# Designing an antibody Fv against a B box-type domain

The target is a B box-type domain-containing protein from Thermoproteaceae: MKCEICLINEASRVCRICGRHVCLDDYDEGRGICSICSSTLCYICGERLAVSLCARCGKPICRVHSVRVGLIRYCLNCAKELGVLKQPSHQSTGIPQ

The starting Fv, with heavy (HC) and light (LC) chains each numbered sequentially: VH: QVQLQQSGAELVKPGASVKISCKASGVTSTNVTFNWVKQRPGKGLEWIGQINLENGKTNYNGKFKGKATLTADKSSSTAYMQLSSLSSEDSAVYFCARSDSEEGQKQMDYWGQGTSVTVSS VL: DIQMTQTTSSLSASLGDRVTISCRASQDVFFRLNWYQQKPDGTVKLLIYYIRQLESGVPSRFSGSGSGTDYSLTISNLEQEDIATYFCQQDISKRYTFGGGTKLEIK

The two are predicted to dock like this:
Amino acid sequence: MKCEICLINEASRVCRICGRHVCLDDYDEGRGICSICSSTLCYICGERLAVSLCARCGKPICRVHSVRVGLIRYCLNCAKELGVLKQPSHQSTGIPQ
Amino acid sequence: QVQLQQSGAELVKPGASVKISCKASGVTSTNVTFNWVKQRPGKGLEWIGQINLENGKTNYNGKFKGKATLTADKSSSTAYMQLSSLSSEDSAVYFCARSDSEEGQKQMDYWGQGTSVTVSS
Amino acid sequence: DIQMTQTTSSLSASLGDRVTISCRASQDVFFRLNWYQQKPDGTVKLLIYYIRQLESGVPSRFSGSGSGTDYSLTISNLEQEDIATYFCQQDISKRYTFGGGTKLEIK
Repeated sequence: MKCEICLINEASRVCRICGRHVCLDDYDEGRGICSICSSTLCYICGERLAVSLCARCGKPICRVHSVRVGLIRYCLNCAKELGVLKQPSHQSTGIPQ
Repeated sequence: QVQLQQSGAELVKPGASVKISCKASGVTSTNVTFNWVKQRPGKGLEWIGQINLENGKTNYNGKFKGKATLTADKSSSTAYMQLSSLSSEDSAVYFCARSDSEEGQKQMDYWGQGTSVTVSS
Repeated sequence: DIQMTQTTSSLSASLGDRVTISCRASQDVFFRLNWYQQKPDGTVKLLIYYIRQLESGVPSRFSGSGSGTDYSLTISNLEQEDIATYFCQQDISKRYTFGGGTKLEIK
């Protein structure tokens, strides 16, 4: 079975995140993931796959480490700088802080 | 500022070997990866392989396994590429380019000036 | 290998023009698409990484766009110093590959 990334070498590993069958050249043995997954990790945690690039800084971010504003996402760092990283309204939830 | 200085042009005979160097200055970390790229006259760019300065780990384009051997000297921040069994197809300009392994975001963000290798019978 | 195709090998434009250079990948490259400039003297530098992020010192008249397999580099307000060959490149795979290049000339 050929590697699903390079389409040249024989596949000998399976990525634990996406399930792709890949060759050793396209596999990170230490993490157990393929090169696509390792190259698309969230820049903040290094563990979860990015779901988008930050609309301000352009760095890859996962759902946990981002804030969604309409159709775009900001990383947590840019969200703080722009003032968009907020708790749910205290009045609507009734929870202080 | 990061700068990459490559060794000078080489004129060599078929069947010989050549070793070219790439010295980095202005590097803030030794966890840096040096890439090597081939460009034949009037042709595009072809990635040869890379070596991590800190731990010496290499990855090669399979096309260049057996042709290119990558080494590095951590103390001098210098990467080397040896090309063996030279033929006319090896005549090209060879670039080194670094990647900052700590961030992992940018590959080949700084390039050396290139080293011309001419294989002449 | 992931093949990167720049179907336009040479392109002529006038100073002040907006030019667009296309790049197609043989498969999805998931944000990992870069652009490089090679000047006539042979020097190469990174222009754009992560599709649209300008490298430090790159003029804002350069921009990148695209997703999946189809990408573009746009130069607005073309200047004499923009005469160069432009290469796209993927680094999603450990076997990095470049497009064939698009040579930009002033007519």

All structures and binding outcomes here are computed predictions, not laboratory observations.

## Trial 1: LC tyrosine 50 to isoleucine and arginine 52 to lysine

Are these CDR-L2 changes likely to strengthen binding?

Result: No, predicted binding is far weaker, and the starting design remains the current lead. Beforehand, LC Tyr50 rests against target Pro60, and LC Arg52 grazes target Leu53, Cys54 and Ala55. The variant cannot be placed reliably on the target, and this trial cannot separate the two changes.

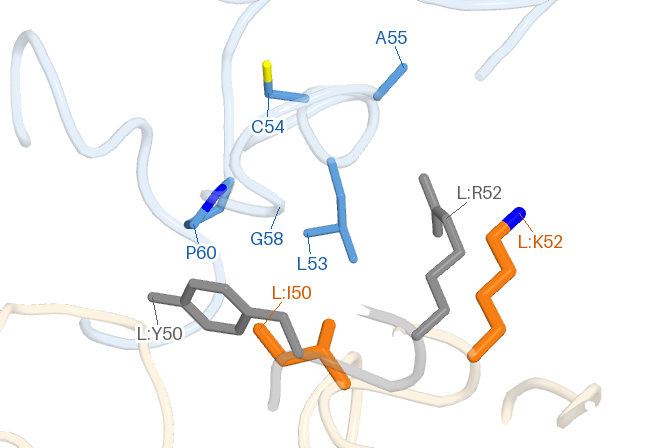
LC tyrosine 50 to isoleucine and arginine 52 to lysine, with old side chains gray, new ones orange, and target Leu53, Cys54, Ala55, Gly58 and Pro60 blue. The close-ups each come from a single predicted structure, whose polar contacts are dashed; the text follows the consensus of the predictions, so the two can differ.

## Trial 2: LC isoleucine 92 to leucine

True or false: this CDR-L3 variant and the current lead are expected to bind about equally?

Result: False; the variant is predicted to bind worse and is dropped. LC Ile92 lies against target Ile36, and its backbone hydrogen-bonds to target Ser35. With leucine, the binding arrangement becomes uncertain. The two side chains match in size but branch differently, so shape may matter here.

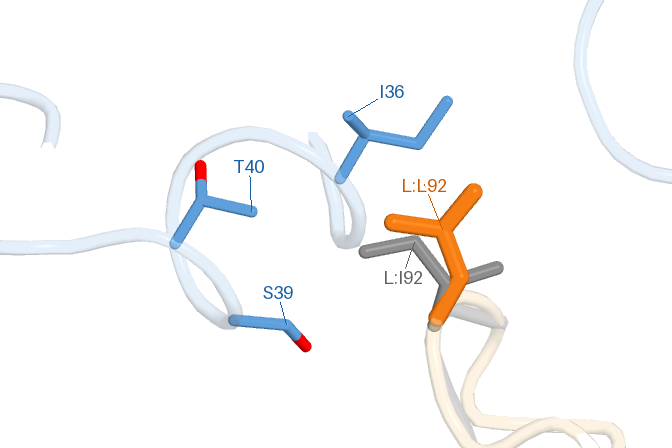
LC isoleucine 92 to leucine, overlaid on the earlier pose, with target Ile36, Ser39 and Thr40.

## Trial 3: LC tyrosine 50 to valine

Is this change positive, negative or null for affinity?

Result: Null, as modelled, so tyrosine stays. Valine gives up the ring's contact with target Pro60 and only brushes target Leu53 and Gly58, while LC Phe31 loses target Ser52. New contacts may compensate: HC Gln105 hydrogen-bonds to the backbone of target Cys57, and LC Arg95 meets target Cys6.

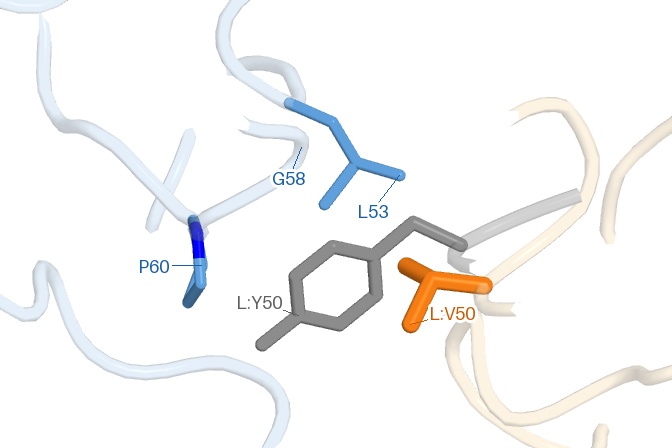
LC tyrosine 50 to valine, with target Leu53, Gly58 and Pro60.

## Trial 4: HC glycine 104 to asparagine

Is this CDR-H3 change likely to tighten binding?

Result: Yes, predicted binding improves, and the variant becomes the current lead. Neither residue touches the target steadily. Elsewhere, LC Phe31, Ile92 and Lys94 lose contacts with target Ser52, Ser35 and Asp25, respectively, so the contacts do not explain the gain. Replacing flexible glycine might steady the loop.

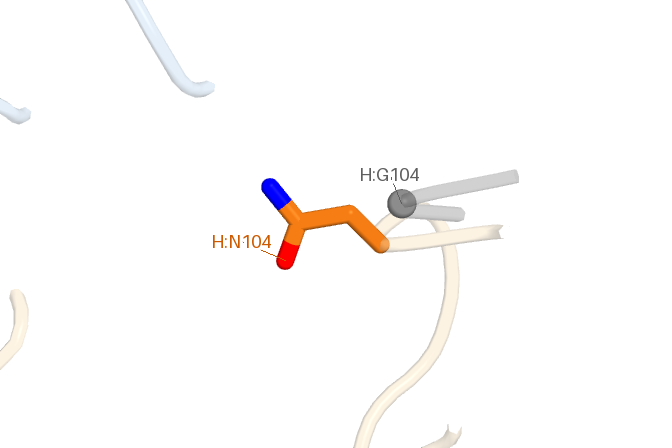
HC glycine 104 to asparagine, with no target residue near enough to show.

## Trial 5: LC glutamine 53 to valine

True or false: this CDR-L2 change leaves predicted binding about the same?

Result: False; the variant is computed to bind better and takes over as the current lead. Both residues sit against target Gly58, and LC Tyr50 now also reaches target Lys59. A short, nonpolar side chain may fit better against glycine, letting the loop settle closer.

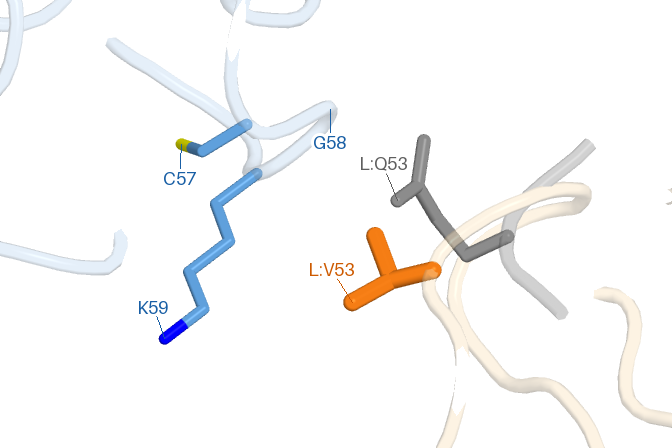
LC glutamine 53 to valine, with target Cys57, Gly58 and Lys59.

## Trial 6: LC arginine 32 to leucine

How does this CDR-L1 change rate for affinity: positive, negative or null?

Result: Strongly negative in the prediction, so arginine is kept. LC Arg32 presses against target Ser39 and hydrogen-bonds to its backbone, whereas the leucine variant finds no dependable placement. Leucine's side chain is shorter and cannot donate hydrogen bonds, which suggests that reach and polarity count here.

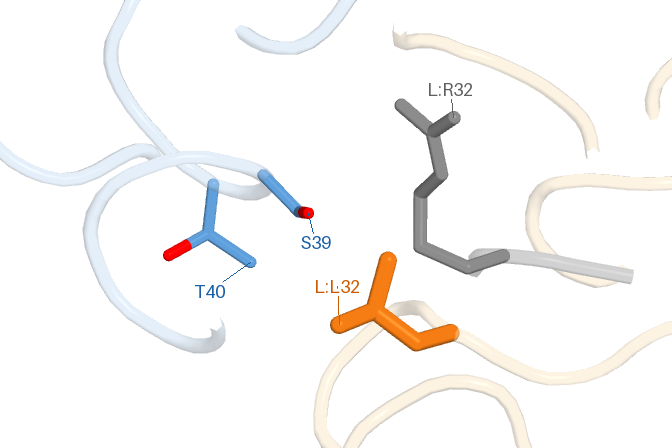
LC arginine 32 to leucine, with target Ser39 and Thr40.

## Trial 7: LC aspartate 91 to serine

Is stronger binding likely from this CDR-L3 change?

Result: No, modelled binding is much weaker, and the change is discarded. Either residue only skims target Ser39. LC Asp1, Ile92 and Ser93 even gain contacts with target Ile8, Ser35 and Asp26, respectively, leaving the loss unexplained. Aspartate might help organize the antibody's own loops.

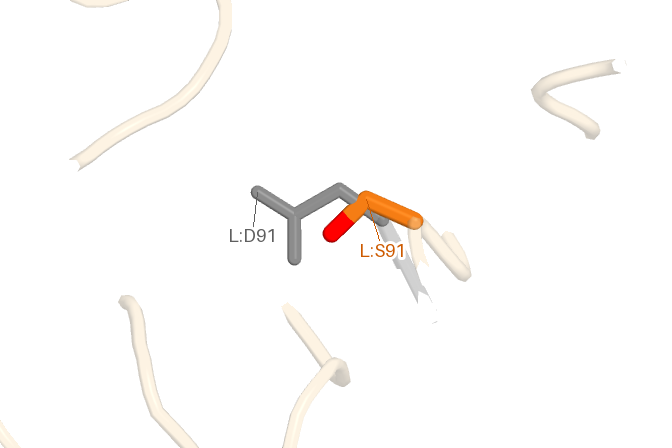
LC aspartate 91 to serine, with no target residue close enough to draw.

## Trial 8: LC serine 93 to threonine

True or false: this variant is expected to bind about as well as the current lead?

Result: False; it is predicted to bind better and is carried forward. In CDR-L3, LC Ser93 makes only glancing contact with target Ser35, while threonine nestles against target Ile5. Its extra methyl group plausibly supplies nonpolar contact without sacrificing the hydroxyl.

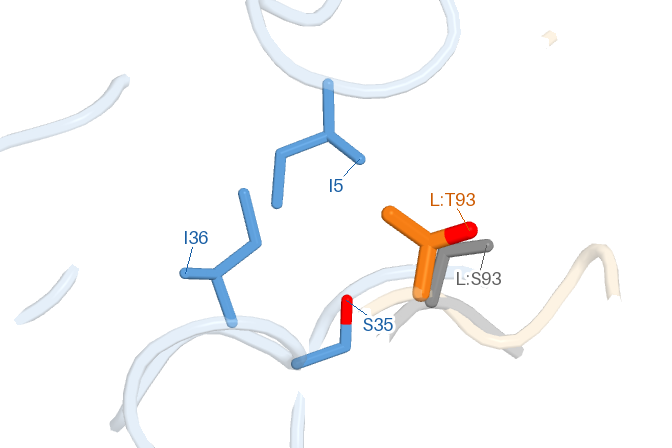
LC serine 93 to threonine, with target Ile5, Ser35 and Ile36.

## Trial 9: HC lysine 106 to glutamine and LC phenylalanine 30 to leucine

Is this pair positive, negative or null for affinity?

Result: Positive, by prediction, and both changes join the current lead. In CDR-H3, HC Lys106 has no lasting target contact, but glutamine touches and hydrogen-bonds to target Ser39. In CDR-L1, LC Phe30 leans on target Ile36, whereas leucine merely grazes target Thr40.

Elsewhere, HC Lys57 and Asn59 gain hydrogen bonds to the backbones of target Tyr27 and Asp25, respectively, and LC Val53 reaches target Lys59. Greater heavy-chain involvement may explain the gain, but neither change can be credited alone.

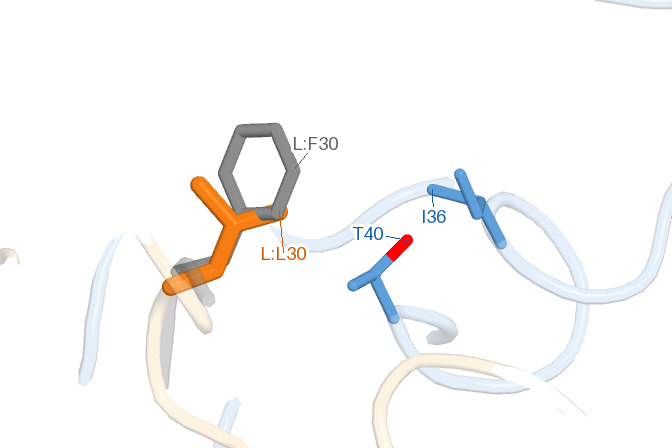
LC phenylalanine 30 to leucine, with target Ile36 and Thr40.

## Trial 10: LC tyrosine 49 to glutamate and isoleucine 92 to aspartate

Are these changes likely to improve binding?

Result: No, computed binding falls sharply, and neither is kept. In the current lead, framework residue LC Tyr49 brushes target Lys59, while LC Ile92 contacts target Ile36 and hydrogen-bonds through its backbone to target Ser39. The variant has no trustworthy placement. A charge beside nonpolar target Ile36 could be costly, though the glutamate may also contribute.

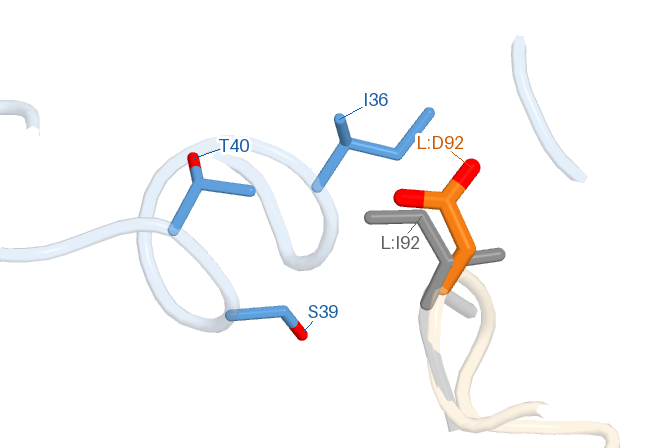
LC isoleucine 92 to aspartate, overlaid on the earlier pose, with target Ile36, Ser39 and Thr40.

## Trial 11: HC lysine 57 to valine

True or false: this CDR-H2 variant roughly matches the current lead in predicted binding?

Result: True, they are modelled as about equal, and lysine stays. Valine loses lysine's hydrogen bonds to the backbones of target Leu24 and Tyr27, and HC Asn59 releases target Asp25. LC Arg95 may offset this by contacting target Cys6 and forming a salt bridge with target Asp26.

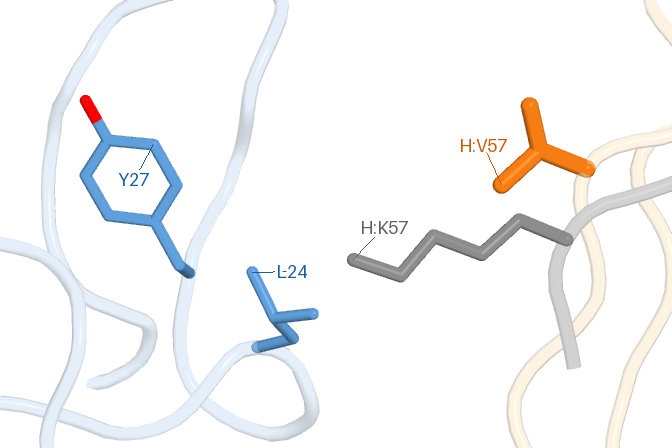
HC lysine 57 to valine, with target Leu24 and Tyr27.

## Trial 12: LC arginine 52 to serine

Does this change rate as positive, negative or null for affinity?

Result: Null in the prediction, so the current lead stands. LC Arg52 hydrogen-bonds to the backbone of target Cys54, while serine scarcely reaches target Gly58. Both that bond and the positive charge appear dispensable.

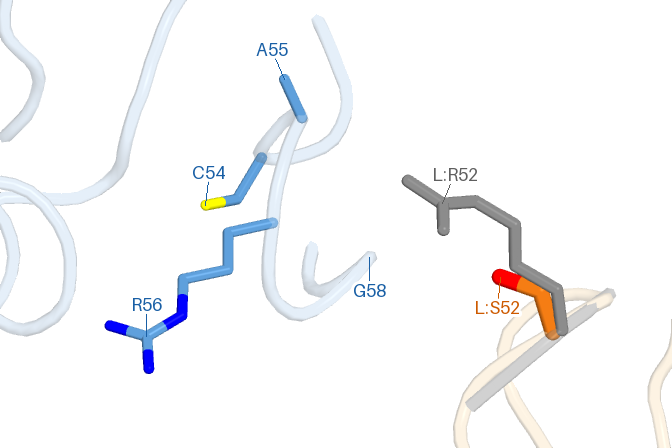
LC arginine 52 to serine, with target Cys54, Ala55, Arg56 and Gly58.

## Trial 13: LC arginine 52 to phenylalanine

Is phenylalanine here likely to strengthen binding?

Result: No, it is predicted to weaken binding greatly and is set aside. The ring trades the bond to target Cys54 for contact with target Leu53 and Gly58. Meanwhile, HC Asn59 loses target Asp25 and LC Val53 loses target Lys59. Since serine is tolerated, the likelier problem is a rigid ring shifting the wider interface.

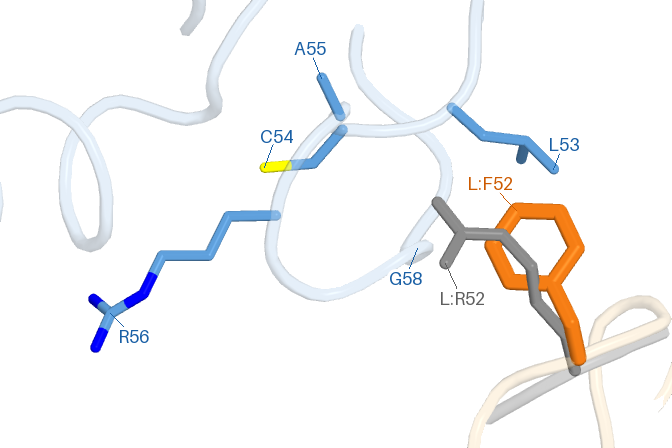
LC arginine 52 to phenylalanine, with target Leu53, Cys54, Ala55, Arg56 and Gly58.

## Trial 14: LC isoleucine 51 to glutamate

True or false: expected binding stays about level with this CDR-L2 change?

Result: False; predicted binding is far worse, so isoleucine remains. Both residues touch target Leu53 only lightly. LC Leu30 gains contact with target Thr40, and HC Lys57 loses its bond to target Tyr27. These shifts hardly explain so large a drop; the charge may disturb the loop's own packing.

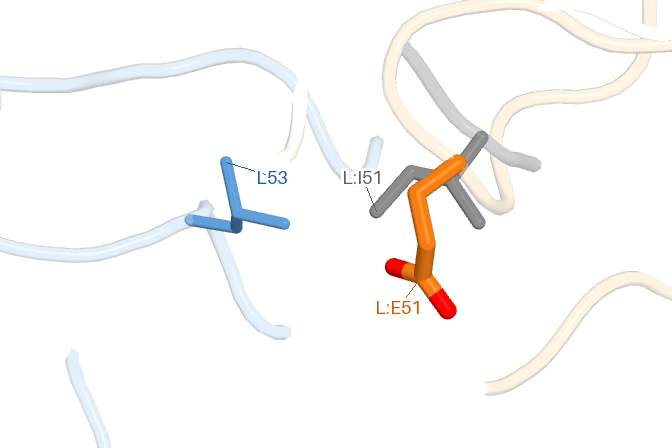
LC isoleucine 51 to glutamate, with target Leu53.

## Trial 15: LC arginine 52 to tryptophan

Is tryptophan here positive, negative or null for affinity?

Result: Strongly negative, as computed, and arginine is retained. Tryptophan lies against target Ala55 and Gly58 instead of bonding to target Cys54. HC Lys57, HC Asn59 and LC Val53 lose contacts with target Tyr27, Asp25 and Lys59, respectively. Aromatic bulk again seems to gain local contact at the expense of the overall fit.

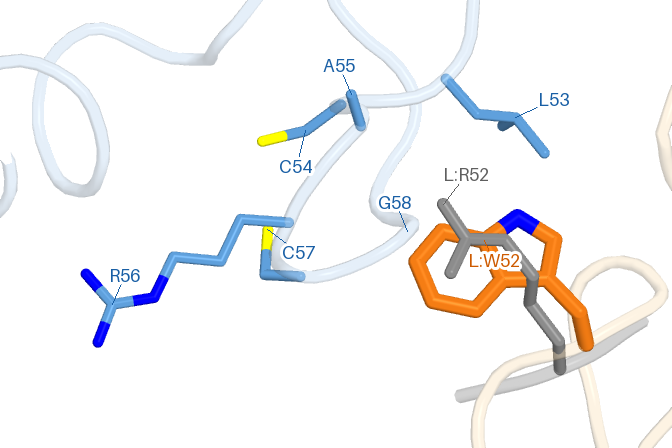
LC arginine 52 to tryptophan, with target Leu53 through Gly58.

## Which design comes out best?

The trial 9 design is predicted to bind far better than the start. It carries HC Asn104 and Gln106 with LC Leu30, Val53 and Thr93.

Its sequence: VH: QVQLQQSGAELVKPGASVKISCKASGVTSTNVTFNWVKQRPGKGLEWIGQINLENGKTNYNGKFKGKATLTADKSSSTAYMQLSSLSSEDSAVYFCARSDSEENQQQMDYWGQGTSVTVSS VL: DIQMTQTTSSLSASLGDRVTISCRASQDVLFRLNWYQQKPDGTVKLLIYYIRVLESGVPSRFSGSGSGTDYSLTISNLEQEDIATYFCQQDITKRYTFGGGTKLEIK

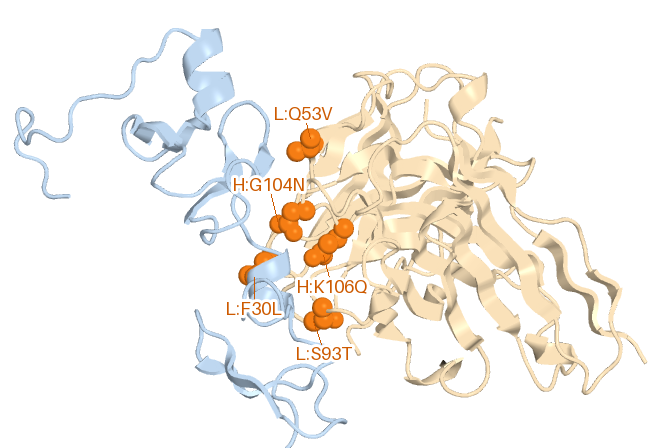
The final complex, with the target pale blue, the binder pale orange and side chains that differ from the start as orange spheres.

## What does this target want from a binder?

The predictions favor an interface carried mainly by the light chain. Around the target's Ile36–Ser39 helix, they prefer β-branched, nonpolar LC Ile92 and long, polar LC Arg32, with LC Thr93 against nearby target Ile5. Along the target's Gly58–Pro60 stretch, they favor compact LC Val53 and accept tyrosine or valine at LC 50. Aromatic LC Phe31, never varied, spans target Thr40, Ala50, Leu53 and Pro60.

The heavy chain adds polar contacts. HC Gln106, favored together with LC Leu30, bonds to target Ser39, and HC Lys65 forms a salt bridge with target Asp25. The bonds from HC Lys57 and Asn59 to the target backbone appear replaceable. HC Asn104, LC Ile51 and LC Asp91 are preferred despite little or no target contact.

The predictions disfavor bulky aromatics at LC 52, glutamate at LC 51, serine at LC 91 and leucine at LC 32 or 92. They also disfavor two combinations: LC Ile50 with Lys52, and LC Glu49 with Asp92.